Designing a minibinder against an Algoriphagus mannitol repressor

The target is the mannitol repressor from Algoriphagus.

Target sequence: MGDKVDPLLELAVWGNLDRFSDYSLILLNGHVFLEKIIEIALKRMGDPDPEKLSFYSKVIRLKHLLGQSPHSDSIIYSLTELNRLRNKLAHEFKYDAKNGEFHSWSEHIHLNFEGEKYTKFTQRTKIVHAFSFLAINILEASNQE

Starting binder: PSPAEREAALRQLEKVADAYRATRRYFQRRAEESEDDEDDEDDENNPDDQLRRAILRVLHAQLQANLAILAQ

The predicted pose of the binder on its target:
């Protein structure tokens, strides 16, 4: 089956994340969404039971399985950074997810992955699109093995 | 689901995918044609953003409804 997933996957990301005005909710829910995407990728690549791993452990496993494929460094960096930001949100009193770090995370994704650039969208919309780009690239990388 | 129901759901998903691409392209083009290059700090007050979000909510509901048919 050679069906592409990106327009429907992008719509699923929008449906789950774009409804939030609160950047903390975007970060928390986007993290959950990407964890499920990583699980799908790990299963495709032969991991028998990725659901039992923490997000961090899933990322480490994904790094090993992707090896030196073209976008693997950027994928792993982006996932590691997202996990760090989510942990700061969960553990730091008065952490503001509308900070420059979350925006910088999204900018890295827009610069390093192929796709249309969304230079005229709002900062919030660019962040939501970054989740779509990352999800699509994780799934594509898991198919090239 | 019956073979007819499955085929209809798959056709609807294809139409949803096409509508999503058209929506994304339309609002991206309007954003590129805007004279204001500054970031908009309040998405909820931007009429184009409000319309885009309303359209995407409808499309997402259609996506979920057709995925539910296929999952029967």
């Amino acid at each position: 089956m050679g069906d592409k997933v990106d327009p429907l996957l992008e719509l699923a990301v929008w449906g789950n994340l774009d409804r939030f005005s609160d950047y903390s909710l975007i970060l928390l829910n986007g993290h959950v969404f990407l964890e499920k995407i990583i699980e799908i990728a790990l299963k495709r690549m032969g991991d028998p039971d990725p659901e039992k791993l923490s997000f961090y452990s899933k990322v480490i496993r994904l790094k090993h399985l992707l090896g030196q494929s073209p976008h693997s460094d950027s994928i792993i960096y982006s996932l590691t950074e997202l996990n760090r930001l989510r942990n700061k949100l969960a553990h730091e009193f008065k952490y503001d997810a509308k900070n420059g770090e979350f925006h910088s995370w999204s900018e890295h994704i827009h610069l390093n992955f192929e796709g249309e650039k969304y230079t005229k969208f709002t900062q919030r919309t660019k962040i939501v699109h970054a989740f779509s780009f990352l999800a699509i690239n994780i799934l594509e990388a898991s198919n090239q093995e | 689901p019956s073979p007819a129901e499955r085929e209809a759901a798959l056709r609807q998903l294809e139409k949803v995918a096409d509508a999503y691409r058209a929506t994304r392209r339309y609002f991206q083009r309007r954003a590129e044609e805007s004279e204001d290059d500054e970031d908009d700090e309040d998405d909820e007050n931007n009429p184009d953003d409000q319309l885009r979000r309303a359209i995407l909510r409808v499309l997402h509901a259609q996506l979920q409804a057709n995925l539910a048919i296929l999952a029967q």

Every structure and binding outcome here comes from computational prediction rather than measurement.

Problem: The binder's Arg52, on its second helix, forms a salt bridge with target Asp18 but sits near the like charge of target Arg124. What does R52F do?

Solution: The mutant ranks about the same, so the starting design remains the baseline. Phe52 rests against target Phe121. Aromatic packing and reduced repulsion may offset the lost salt bridge.

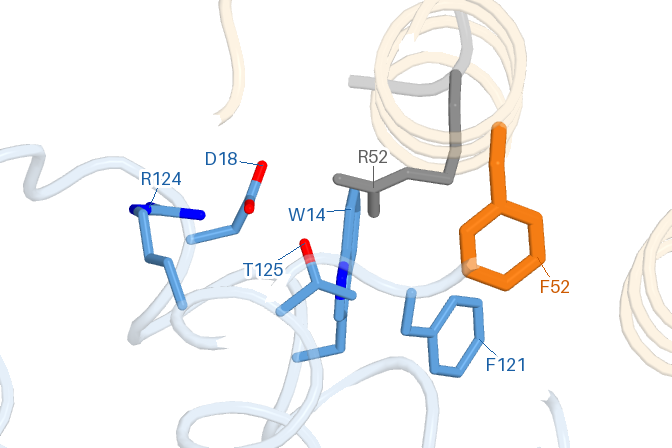
R52F with target Asp18, Phe121 and Arg124, showing the old side chain in gray, the new in orange and target residues in blue. Only one of the repeated predictions is pictured each time, with dashes for its possible hydrogen bonds; the description keeps to bonds found in a majority of the models.

Problem: Binder loop residue Glu44 hydrogen-bonds to target Ser21, while Leu63 on the second helix packs against target Leu8, Leu11 and Ala12. How do E44R and L63E fare together?

Solution: They rank far worse, and no reliable binding arrangement emerges. Pushing a charged glutamate into a nonpolar patch is a likely cost, though the loop edit may contribute.

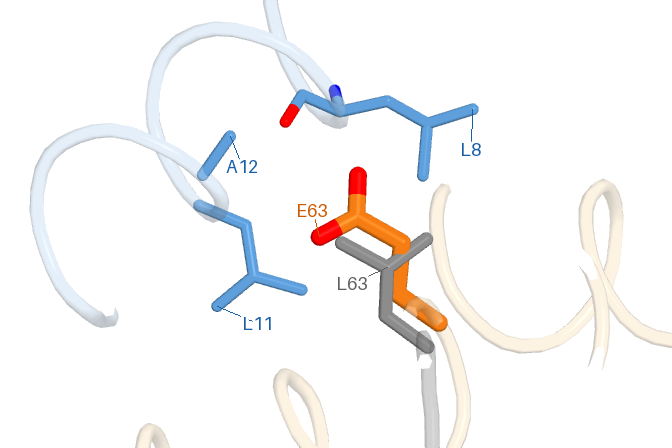
L63E beside target Leu8, Leu11 and Ala12.

Problem: Asp43 in the binder's loop hydrogen-bonds to target Thr122 and pairs with target Arg124. What if D43Y comes with L63G, which removes that same leucine side chain?

Solution: The pair is computed to be unfavorable. Tyr43 hydrogen-bonds to target Asp18 and Arg124, but Gly63 makes no lasting contact. Lost nonpolar packing and a more flexible helix may outweigh the new bonds.

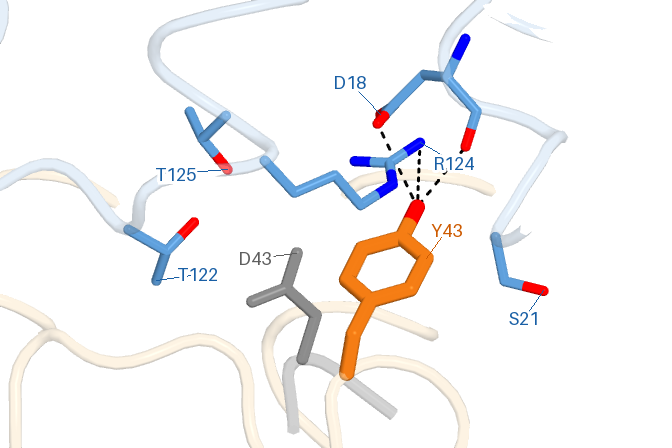
D43Y with target Asp18, Thr122 and Arg124.

Problem: On the binder's first helix, Arg24 forms salt bridges with target Glu10 and Glu116. What follows from R24P?

Solution: The edit is predicted to destabilize the complex greatly, leaving the binder's placement uncertain. Proline lacks the backbone hydrogen that a helix needs, so the damage probably goes beyond the missing charge.

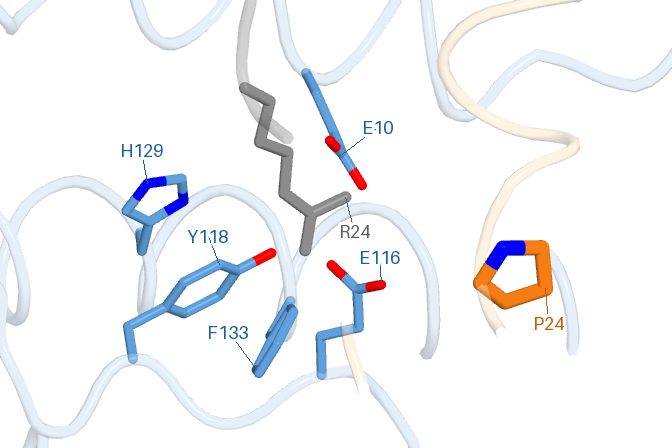
R24P laid onto the baseline pose, near target Glu10, Glu116 and Tyr118.

Problem: The binder's loop residue Asp40 grazes target Thr122, and His60 on its second helix lies against target Leu11 and Gly15. What happens with D40E and H60F?

Solution: This mutant ranks better and becomes the baseline. Phe60 covers target Ala12 and Gly15, while Glu40 only brushes target Gln123. Small alanine and glycine residues plausibly leave room for a nonpolar ring, although neither edit is tested alone.

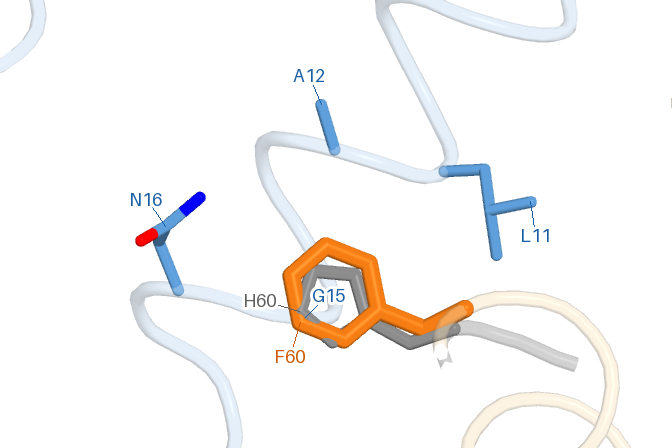
H60F beside target Leu11, Ala12 and Gly15.

Problem: Binder Val16, on the first helix, touches target Leu8. Binder Arg24 still pairs with target Glu10 and Glu116, and loop residue Asp37 has no regular partner. What do V16P, R24K and D37G do?

Solution: They are computed to be strongly unfavorable. Lys24 keeps the bridge to target Glu10, Gly37 stays unengaged, and Pro16 merely skims target Leu11. Binder Leu63 also loses target Leu8. Proline may distort the helix, but its share of the cost is unknown.

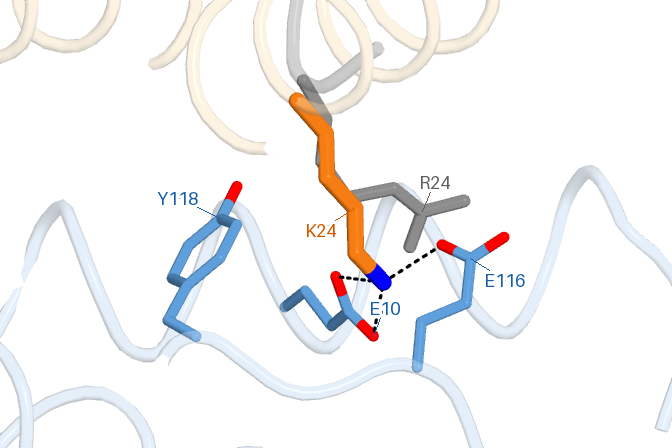
R24K with target Glu10, Glu116 and Tyr118.

Problem: On the binder, first-helix Leu13 meets target Leu8, Asp37 remains free, and Phe60 covers target Ala12 and Gly15. How does a mutant with L13Y, D37Y and F60E compare?

Solution: It ranks far worse and cannot be placed with confidence. A charge facing the nonpolar surface at position 60 is one plausible cause, and the bulkier tyrosine at 13 is another.

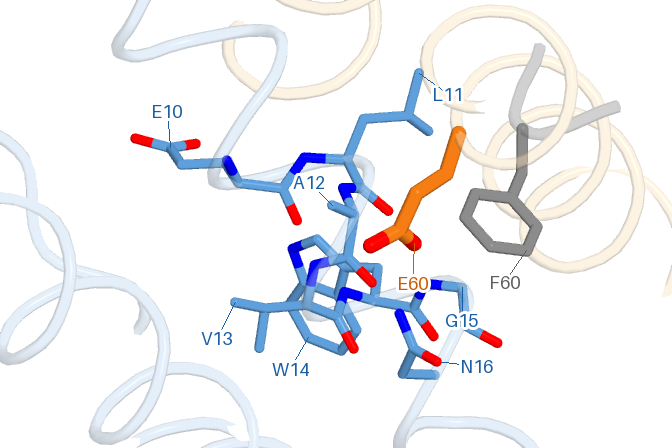
F60E laid onto the baseline pose, near target Leu11, Ala12 and Gly15.

Problem: Gln28, on the binder's first helix, leans on target Tyr118. What is the effect of Q28G?

Solution: The edit is computed to be about neutral and is not kept. Gly28 has no persistent contact. Binder Tyr20 loses target Trp14, while binder Arg57 replaces Arg52 in pairing with target Asp18, so gains and losses may roughly cancel.

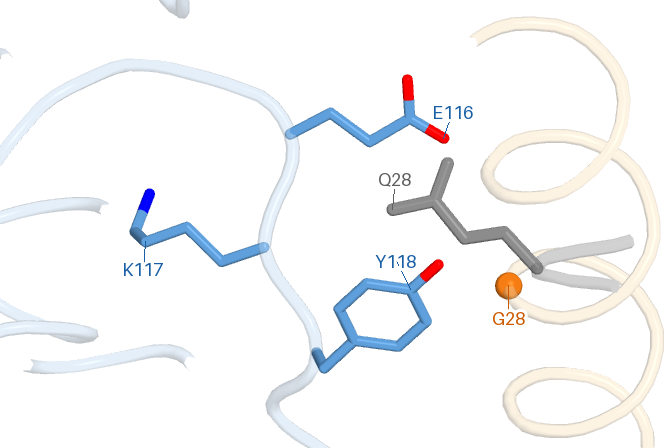
Q28G beside target Glu116, Lys117 and Tyr118.

Problem: The binder's first-helix Tyr20 nestles among target Pro7, Glu10, Leu11 and Trp14, hydrogen-bonding to Glu10 and Trp14. Its second-helix Asp49 just reaches target Phe121. What comes of Y20I with D49N?

Solution: The pair is predicted to destabilize the complex severely. The binder shifts, Ile20 retains only target Leu11, and Asn49 has no stable partner. Binder Val16 and Ala17 leave target Leu8. Tyrosine's ring and hydroxyl may help position the helix, though D49N clouds that reading.

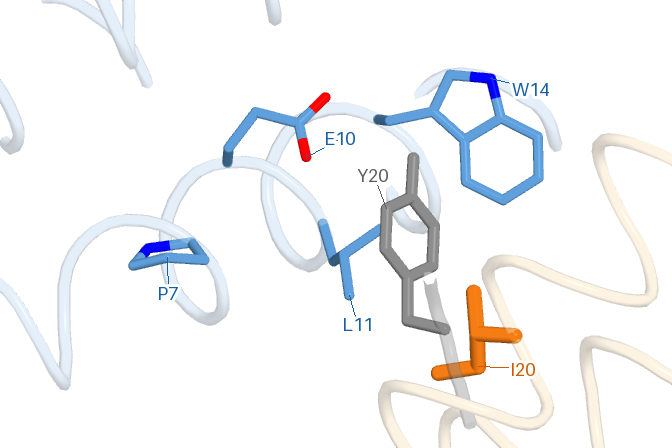
Y20I among target Pro7, Glu10, Leu11 and Trp14.

Problem: Binder Arg24 still bridges to target Glu10 and Glu116. What happens when R24E reverses its charge?

Solution: The reversal is computed to be favorable and joins the baseline. Glu24 hydrogen-bonds to target His129 and packs against target Tyr118 and Phe121. Binder Arg21 now pairs with target Glu10, and binder Arg25 with target Glu116. Neighboring arginines appear to take over the old job, freeing position 24 for another.

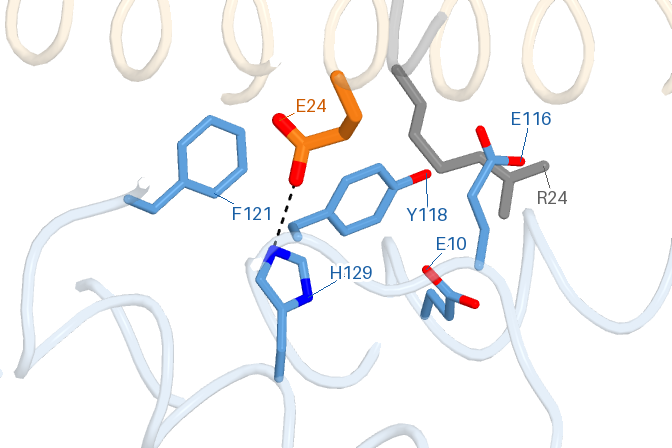
R24E with target Glu10, Glu116, Tyr118, Phe121 and His129.

Problem: Besides pairing with target Glu10, the binder's first-helix Arg21 touches target Pro7 and hydrogen-bonds to target Tyr118. How does R21Q fare?

Solution: Its rank is essentially unchanged, and the baseline keeps arginine. Gln21 holds on to target Pro7 but drops the polar links, suggesting that they add little net benefit.

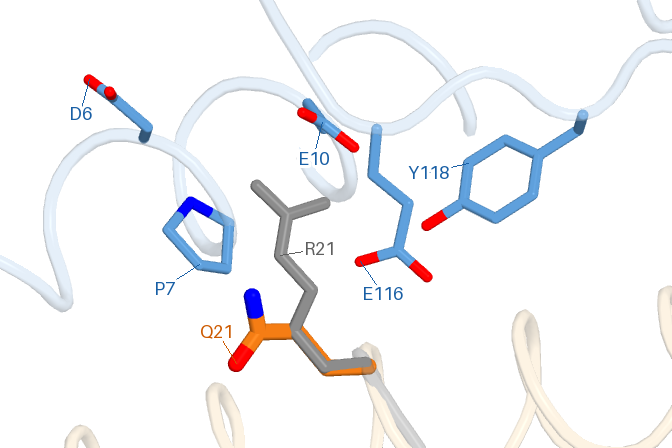
R21Q near target Pro7, Glu10 and Tyr118.

Problem: Glu44 in the binder's loop now has no consistent target contact. What does shortening it with E44D do?

Solution: The predicted stability of the complex stays about level, and the edit is set aside. Asp44 is equally unengaged. Binder Asp43 loses target Thr122 and Arg124, which hints that those loop contacts are dispensable.

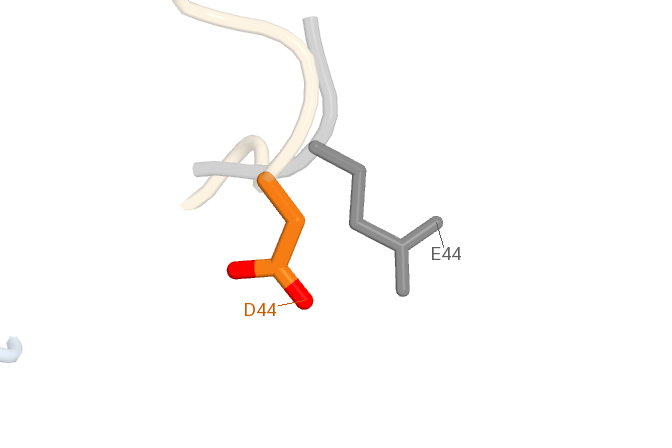
E44D, with no target residue close enough to draw.

Problem: Binder Glu40 now rests on target Thr122, while binder Arg52 lies against target Phe121 and hydrogen-bonds to target His129. What about E40D with R52M?

Solution: The mutant ranks far worse. Asp40 scarcely reaches target Phe121, Met52 finds no steady partner, and the binder moves. Its Arg21 and Arg25 lose their salt bridges, and its Glu24 approaches the like charge of target Glu10. Poorer charge matching may be the cost, despite a new bridge from Glu24 to target Lys117.

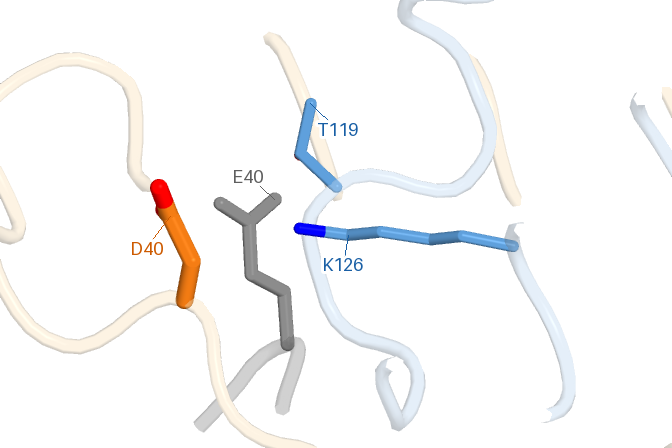
E40D with target Thr119 and Lys126, the old binder laid onto the new pose.

Problem: Binder Leu13 now only grazes target Leu8. One turn along, Ala17 fits against target Lys4, Pro7 and Leu8, while binder Phe60 covers target Leu11, Ala12 and Gly15. What do L13M, A17F and F60L yield?

Solution: The combination is computed to be highly unfavorable, with no dependable bound structure. Phenylalanine may be too large for the space alanine fills, or leucine may cover less than the ring at 60.

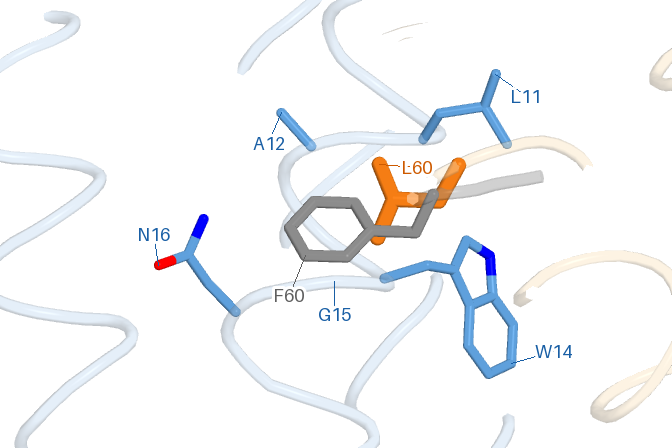
F60L beside target Leu11, Ala12 and Gly15.

Problem: Binder Gln28 now contacts target Tyr118, Lys120 and Phe121, and hydrogen-bonds to the target backbone at Thr119 and Lys120. How does Q28Y compare?

Solution: It ranks level with the baseline and is not adopted. Tyr28 lies along the same target loop and hydrogen-bonds to Thr119, apparently an even trade.

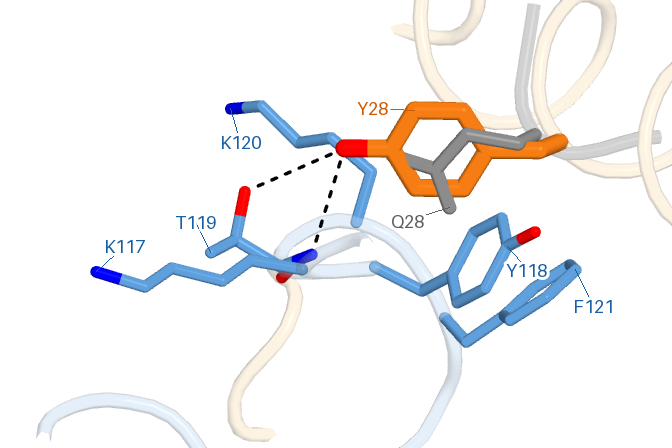
Q28Y with target Tyr118, Thr119, Lys120 and Phe121.

Problem: In the binder, Val16 touches target Leu8, Arg21 engages target Pro7, Glu10 and Tyr118, and Arg52 meets target Phe121 and His129. What results from V16R, R21H and R52N?

Solution: Together they are predicted to destabilize the complex sharply, and no trustworthy pose appears. A charge beside target Leu8 and a shorter reach from position 52 are both suspects, but the effects cannot be separated.

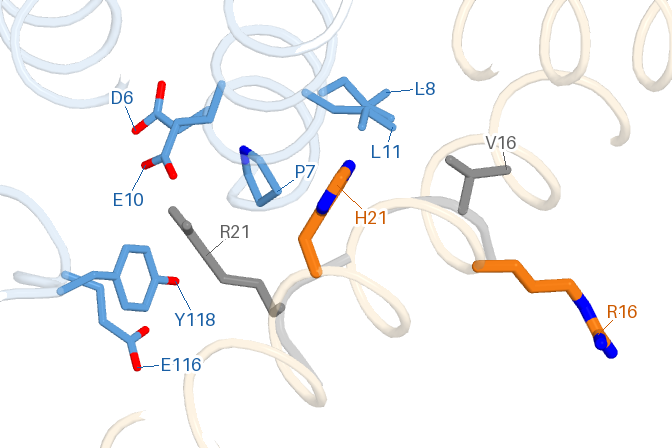
V16R and R21H laid onto the baseline pose, near target Pro7, Leu8, Glu10 and Tyr118.

Problem: With binder Arg52 against target Phe121 and His129, what does R52I do alone?

Solution: It ranks far worse, and the binder has no convincing placement. Short, branched isoleucine probably cannot reach the same partners. Phenylalanine is tolerated in the starting design, so a flat group that can lie on target Phe121 may matter more than charge.

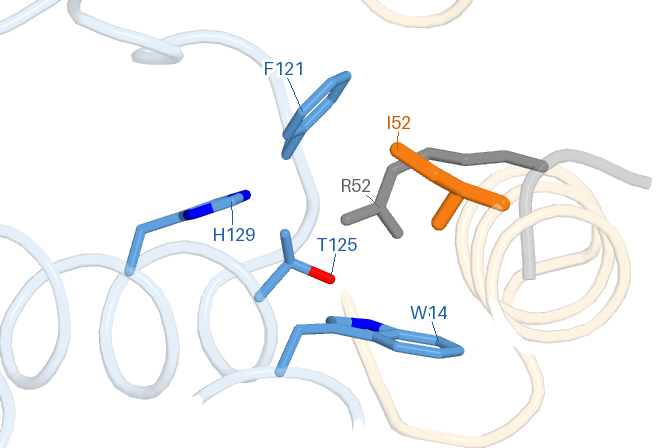
R52I laid onto the baseline pose, near target Trp14, Phe121 and His129.

Problem: Binder Gln28 lies along the target loop from Tyr118 to Phe121, while binder loop residues Glu35 and Glu44 lack steady partners. What happens when Q28G, E35A and E44D are combined?

Solution: The edits are predicted to stabilize the complex, and all enter the baseline. Gly28 only brushes target Tyr118 and Phe121, and Asp44 stays free, but Ala35 packs against target Lys120 and binder Glu32 hydrogen-bonds to the backbone of target Thr119. Smaller side chains may let this stretch settle against the target loop. Q28G and E44D are each neutral alone on earlier baselines, but E35A is never isolated, so the gain belongs to the combination.

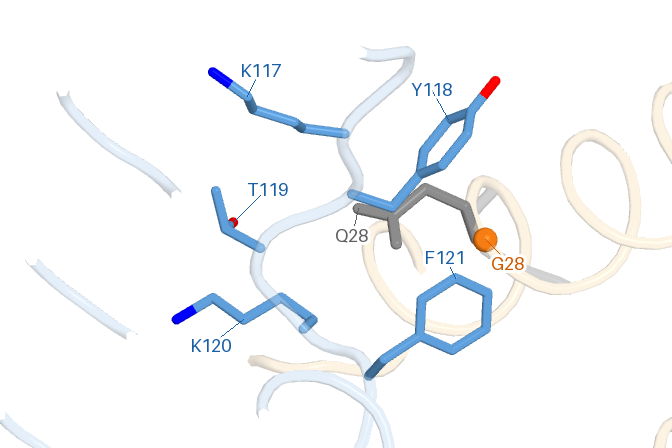
Q28G beside target Tyr118, Thr119, Lys120 and Phe121.

That mutant is the best design overall. It carries R24E, Q28G, E35A, D40E, E44D and H60F, ranks far better than the start, and has a confidently predicted interface.

Final binder: PSPAEREAALRQLEKVADAYRATERYFGRRAEESADDEDEEDDDNNPDDQLRRAILRVLFAQLQANLAILAQ

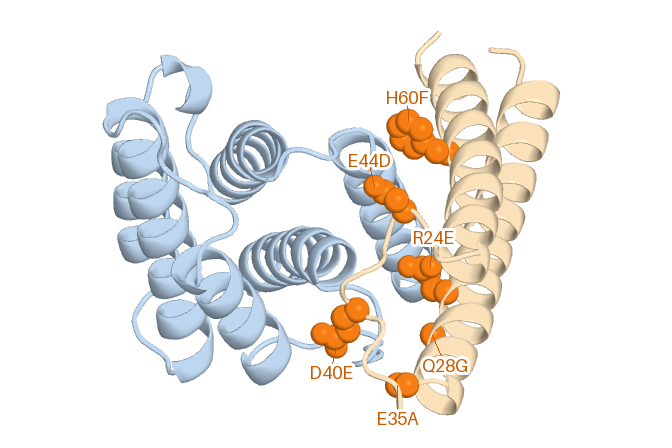
The whole final complex, with the target pale blue, the binder pale orange and side chains that differ from the start as orange spheres.

The predictions favor a binder that covers the target helix from Pro7 to Gly15 with mostly nonpolar side chains. The binder's first helix supplies Val16, a small Ala17 and Tyr20, which also hydrogen-bonds to target Glu10. Its second supplies Leu56, Leu59, an aromatic Phe60 and Leu63.

Around that core, the favored binder has glutamate at 24 for target His129, arginines at 21 and 25 for target Glu10 and Glu116, and Arg53 for target Asp18, although glutamine also serves at 21. Position 52 appears to need a long or aromatic side chain with a flat group that reaches target Phe121. Positions 28 and 44 accept some variation, and small residues at 28 and 35 suit the target loop around Lys120 in combination.

The predictions argue against proline within the first helix and isoleucine at 52. With less certainty, because those edits come in groups, they also discourage charges at 16, 60 or 63, bulk at 17, and giving up Tyr20 or Leu63.